# Tuning a nanobody against a GFA family protein

The target is a GFA family protein from Sneathiella.

Target sequence: MSLSGSCHCGTVKFHLEALPNWLTACNCSICRRLGALWIHSEYQQITLECQPSDTLGYSFGPRNRAFHSCILCGCTTHWEGLTEETETRIAVNGLLLPSAVIEPLKIRRFDGAETCQYLDEA

Starting nanobody, numbered sequentially like the target: DVQLVESGGGLVQPGGSLRLSCAASGDTSGIHRMGWYRQAPGKQRELVATIDYSGIIYYADSVKGRFTISRDNAKNTVYLQMNSLRPEDTAVYYCNARTWRTRNGKPRYWGQGTLVTVSS

Modelled complex:
Amino acid sequence: MSLSGSCHCGTVKFHLEALPNWLTACNCSICRRLGALWIHSEYQQITLECQPSDTLGYSFGPRNRAFHSCILCGCTTHWEGLTEETETRIAVNGLLLPSAVIEPLKIRRFDGAETCQYLDEA
Amino acid sequence: DVQLVESGGGLVQPGGSLRLSCAASGDTSGIHRMGWYRQAPGKQRELVATIDYSGIIYYADSVKGRFTISRDNAKNTVYLQMNSLRPEDTAVYYCNARTWRTRNGKPRYWGQGTLVTVSS
């Protein structure tokens, strides 16, 4: 089954090969302001459909990640890793999937602000 | 397909400078991020620097302050200005391009490499 999400205006689309086991709500400074529910993945497992000019990229601090939003409608679409250790990593905003697809998914809270651990495990 | 051709490698004394260029040709419309990796003999390929379409730049700690990456989007060309070169910078330097339009294509493309040798 192909799982497809898009920003509100349709300019930025993504396609997943499989439904994720959970959505991640990160509480770090940028993520809490974005309000995204992340699906963490790798470039080889996700297809993005957009042009480079279709997004506004943002990076800050140590510049470990670049966060992208649609240039037209402003929806947060994804982030990508920039360091050698993370360069294959991508996370897409699961809220861009149809609501019927994401509503039954577990939301796990991740403490990105302090401990870098999920709050429902040790 | 995308083809990447590097140029600008060579032999240089420690403390010297070189400028590498990498031109992309073919189906270049989806190239989001371009950059440079290097591989010294007997070592794994390592990331040196990248720059995306919007100008977001990343540098490896080992080159920060000495290397400058830049990009000409109109020419689909990326440059690496390498200053204050050290013997440990000796490696084959590979251009890399990353695309977001991966449905029917490759997510990454590599050049053939250009040799940089820093020695007396």

All structures and binding effects here come from computation, not from experiment.

## Trial 1: I31Y and Y53S

The binder's I31, in CDR1, grazes target P52, while Y53, in CDR2, rests against target P52 and S53. With tyrosine at 31 and serine at 53, the design ranks far worse than its parent, the best design so far. No reliable complex emerges. Losing a ring that lies against proline could be costly, but so could the added bulk at 31.

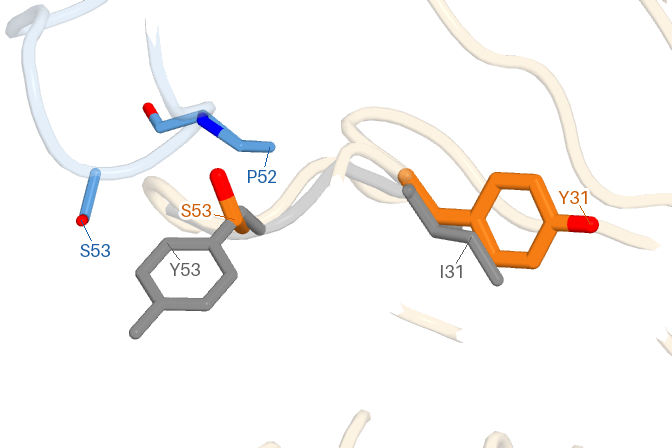
Y53S and I31Y near target P52 and S53, with old side chains in gray, new ones in orange and target residues in blue. The close-ups each come from a single predicted structure, whose polar contacts are dashed; the text counts only contacts that most of the models share.

## Trial 2: I56H and W100F

I56 in CDR2 lies along target G57, Y58 and S59. W100 in CDR3 nestles among target Y43, L48, C50, T55, H68 and H78. Together, the changes are predicted to impair binding severely, leaving no trustworthy pose. Histidine is more polar than isoleucine, and phenylalanine lacks tryptophan's size and hydrogen-bond donor, so either could be responsible.

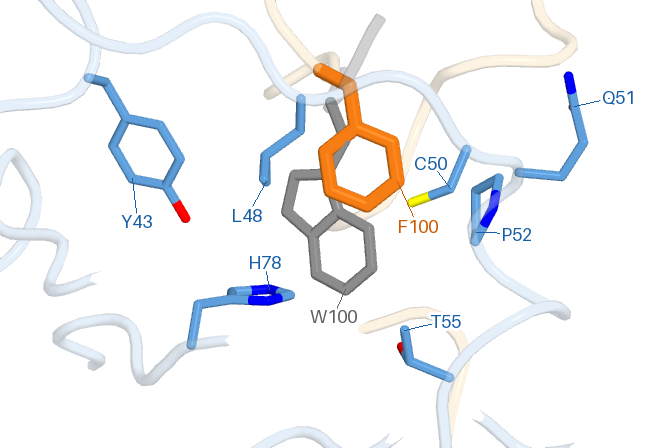
W100F among target Y43, L48, C50, T55 and H78.

## Trial 3: R33N and Y58F

R33 in CDR1 forms a salt bridge with target E80, and the binder's Y58 in CDR2 leans on target L82 and T83. Predicted affinity is far lower after these changes, and the binder's placement becomes uncertain. The lost positive charge is a plausible cause, though Y58F is not tested separately.

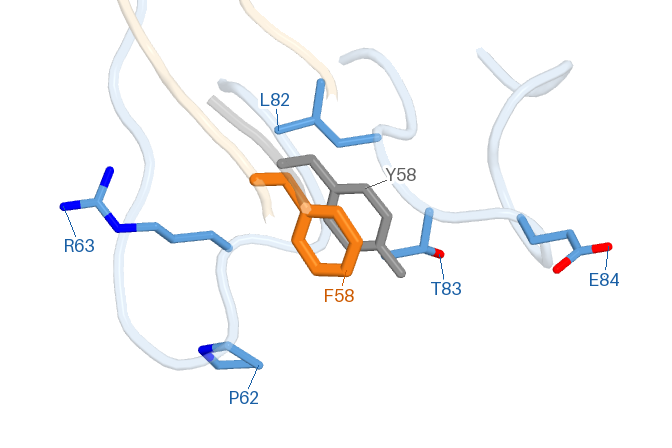
Y58F beside target R63, L82 and T83.

## Trial 4: R98I

R98 in CDR3 contacts target Y43 and E87, hydrogen bonding to both and forming a salt bridge with the glutamate. With isoleucine here, the modelled interaction gets weaker. I98 only brushes E87, and the binder's R103 loses its salt bridge to target E49. A short hydrocarbon side chain apparently cannot replace arginine's reach and charge.

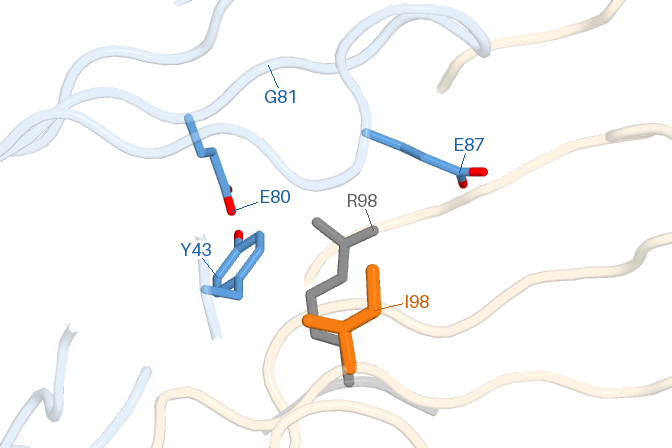
R98I near target Y43 and E87.

## Trial 5: W100Y

The binder's W100, seated in the patch around target L48, C50 and H78, becomes tyrosine. The design ranks about level with the parent, which stays. Y100 covers less of the patch and the binder's R103 loses its bridge to target E49, but tyrosine adds a hydrogen bond to H78. That bond may offset the losses.

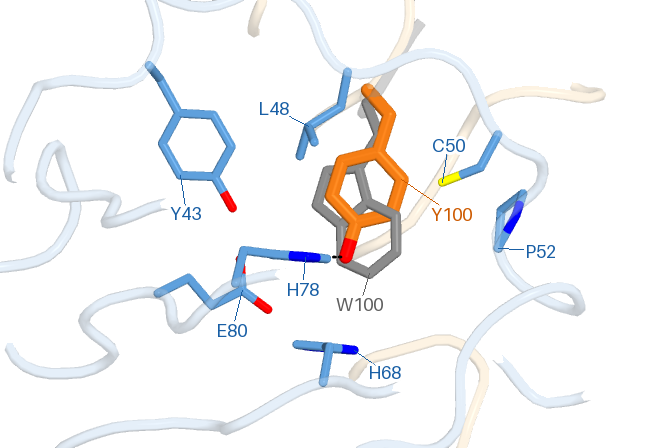
W100Y with target L48, C50 and H78.

## Trial 6: Y53F

This change removes just the hydroxyl from the binder's Y53, which sits against target P52 and S53. Predicted affinity is lower. F53 keeps both contacts, while packing on target Y43 passes from the binder's R98 to its H32. The hydroxyl seems to matter, although the contacts do not show why.

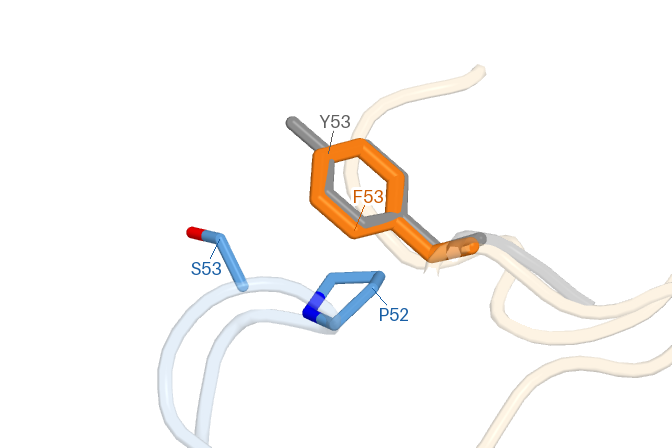
Y53F against target P52 and S53.

## Trial 7: Y53L and T102L

Leucine replaces both Y53, the binder's contact with target P52 and S53, and T102, a CDR3 residue skimming target T47 and L48. The pair ranks worse. L53 keeps P52 but loses S53, while L102 settles against target E49 and C50. Given the previous trial, losing the tyrosine is the likelier cause.

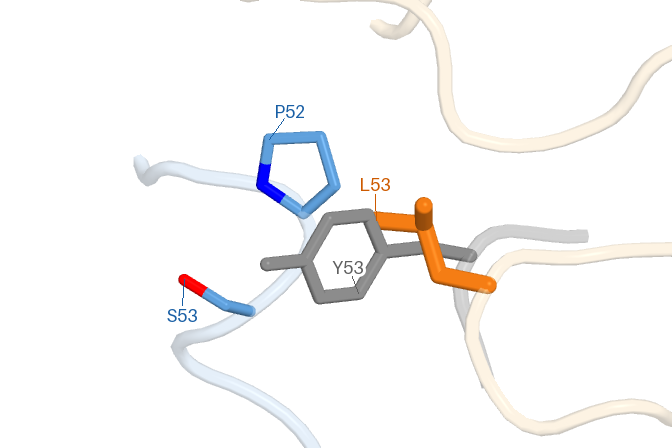
Y53L beside target P52 and S53.

## Trial 8: G30L and T102I

G30 in CDR1 lightly touches target Q51 and P52, and the binder's T102 does the same at target T47 and L48. Enlarging both leaves predicted affinity essentially unchanged, and the parent stays. Both new side chains remain in glancing contact, probably burying too little surface to matter.

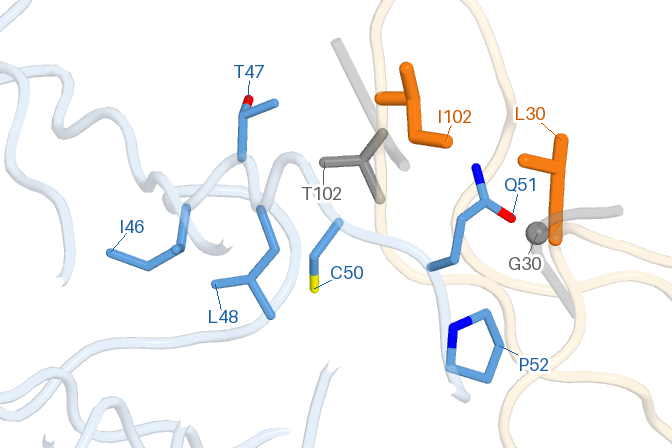
T102I and G30L near target T47, L48, C50, Q51 and P52.

## Trial 9: Y53G

Glycine removes the whole side chain that the binder's Y53 lays against target P52 and S53. The design ranks far worse, with no dependable pose. The series suggests that bulk here helps hold the binder in place: phenylalanine and leucine preserve a complex, whereas the serine and glycine designs do not.

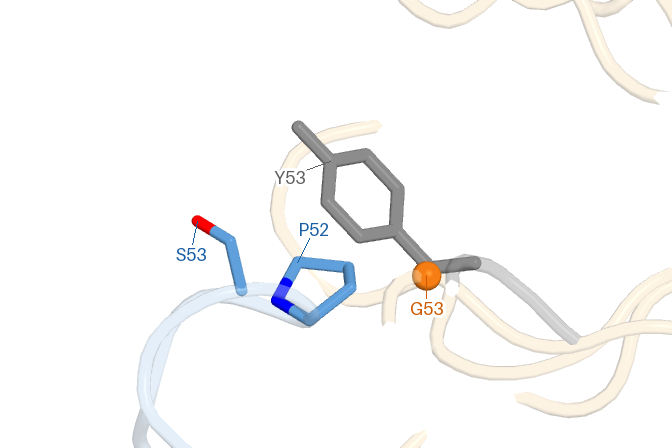
Y53G at target P52 and S53.

## Trial 10: I57W

I57 in CDR2 makes only slight contact with target R63. Tryptophan here is predicted to improve binding, and this design becomes the parent. W57 lies against R63 and hydrogen bonds to it through its own backbone. A broad aromatic ring is a good partner for arginine, which may explain the gain. CDR3 contacts shift too: R101 gains a salt bridge to target E17 and a hydrogen bond to the backbone of Q44, while R103 loses its bridge to target E49.

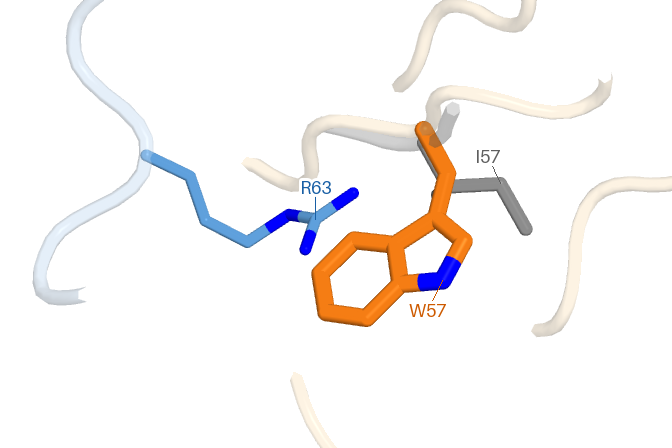
I57W next to target R63.

## Trial 11: W100Y and P107Q

In the new parent, W100 contacts target Y43, L48 and H78, while P107, also in CDR3, just reaches Y43. The modelled interaction gets stronger, so both changes carry forward. Y100 packs against Y43, L48 and C50 and hydrogen bonds to H78. Q107 bonds to the backbone of Y43, using an amide that proline lacks. W100Y alone was neutral, which points toward Q107 or the combination, although that test used a different parent.

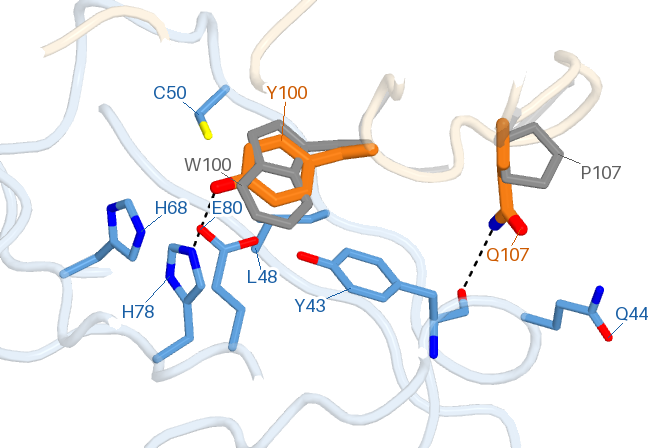
W100Y and P107Q around target Y43, L48, C50 and H78.

## Trial 12: S54I

S54 in CDR2 sits at the fringe of target T55. Isoleucine here makes predicted affinity much lower. I54 gains packing against target L56 and G57, but the binder's R101 loses its contacts with target E17 and Q44. The branched side chain may nudge the binder out of position, at the expense of contacts on another loop.

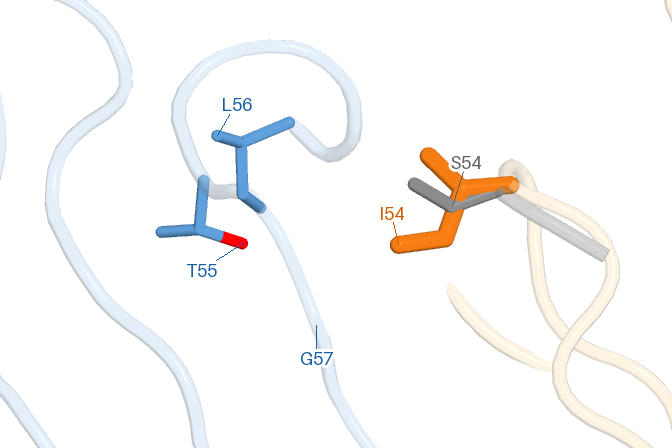
S54I near target T55, L56 and G57.

## Trial 13: I31Q and R108K

The binder's I31 grazes target P52, and R108 in CDR3 forms a salt bridge with target E87. These changes are predicted to impair binding greatly. Q31 and K108 keep those same contacts, yet framework Y37 stops packing against E87, and the binder's Y100 loses its bond to target H78. Such small differences hardly explain so large a drop, and neither change can be singled out.

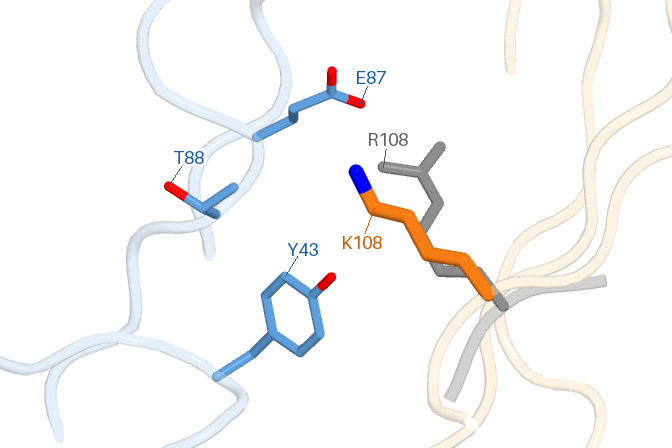
R108K with target Y43, E87 and T88.

## Trial 14: D52L and Y58Q

D52 in CDR2 holds a negative charge close to target E80, while the binder's Y58 rests on target R63, L82 and T83. The design ranks better and becomes the parent. L52 packs against E80 and L82. Q58 still touches R63 and L82 and hydrogen bonds to the backbone of target P62 and R63. The binder's R33 also gains a bond to the backbone of target G81. Relief of charge repulsion and the new hydrogen bonds may both contribute.

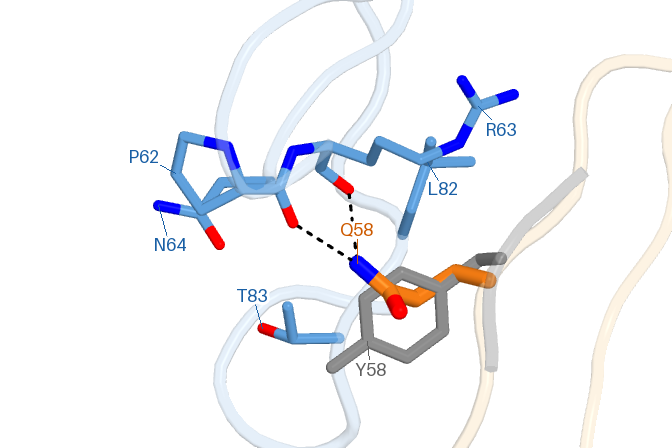
Y58Q beside target P62, R63 and L82.

## Trial 15: T50M

T50 in CDR2 is in marginal contact with target L82. With methionine, predicted affinity holds about steady, and the parent stays. M50 packs against L82, but the binder's Q58 no longer rests on target R63, and R98 loses its salt bridge to target E87. The gain and losses may cancel.

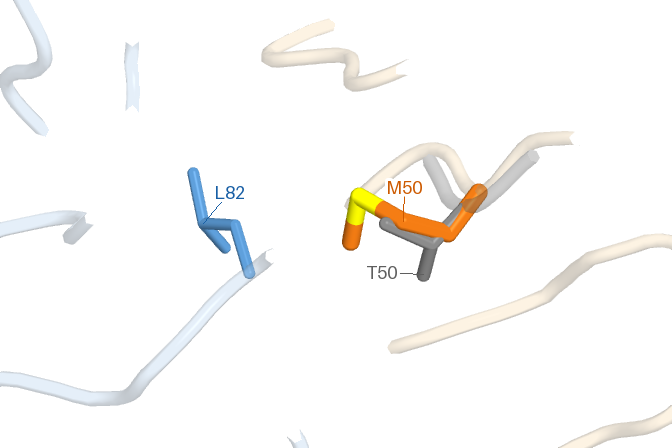
T50M next to target L82.

## Trial 16: R98S and Y100F

The binder's R98 lies against target Y43 and pairs with E87, while Y100 contacts target L48 and C50 and hydrogen bonds to H78. The modelled interaction gets weaker with these changes, so neither is kept. S98 makes no lasting contact, and F100 keeps its packing but cannot form the hydrogen bond. Both losses could matter, and the first echoes R98I.

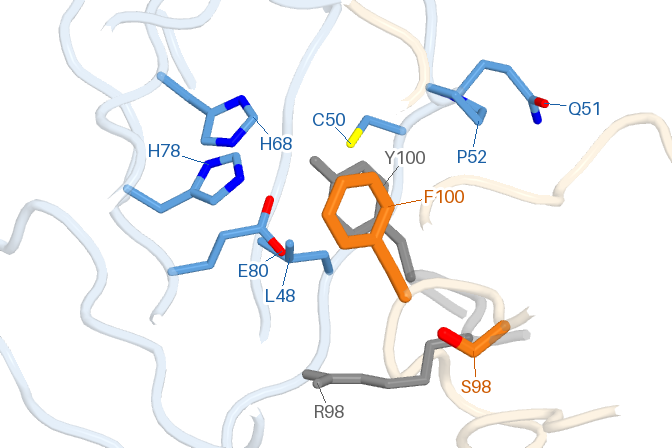
Y100F and R98S, with target L48, C50, H78 and E80.

## What this target wants

The best design comes from trial 14 and carries D52L, I57W, Y58Q, W100Y and P107Q. It ranks far better than the start, with a confidently predicted interface.

Final sequence: DVQLVESGGGLVQPGGSLRLSCAASGDTSGIHRMGWYRQAPGKQRELVATILYSGIWQYADSVKGRFTISRDNAKNTVYLQMNSLRPEDTAVYYCNARTYRTRNGKQRYWGQGTLVTVSS

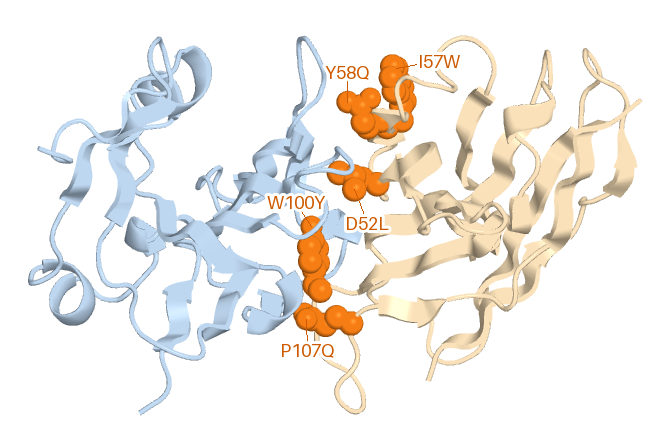
The final complex, with the target in pale blue, the binder in pale orange and side chains that differ from the start as orange spheres.

The predictions favor positive and polar partners for the target's glutamates. The binder's R33 and H32 meet target E80, while R98, R108 and Y37 gather around target E87. Arginine at 98 has the most direct support. Leucine at binder position 52 appears to suit E80's surroundings better than aspartate, though that change came with Y58Q.

They also favor aromatic rings at three binder positions: tyrosine at 53 against target P52 and S53, tryptophan at 57 against target R63, and tyrosine or tryptophan at 100 in the patch around target L48, C50 and H78. The binder's I56 adds packing along target G57 to S59. Glutamines at binder positions 58 and 107, each introduced with another change, reach the target's backbone at P62 and R63, and at Y43, respectively.

In the binder, the predictions argue against shrinking Y53, even by its hydroxyl, stripping the charge from R98, or putting isoleucine at 54. Both designs with phenylalanine at 100 and both that alter I31 rank worse, though each carries a second change. Extra hydrophobic bulk at 30, 50 or 102 brings no predicted benefit in the combinations tried.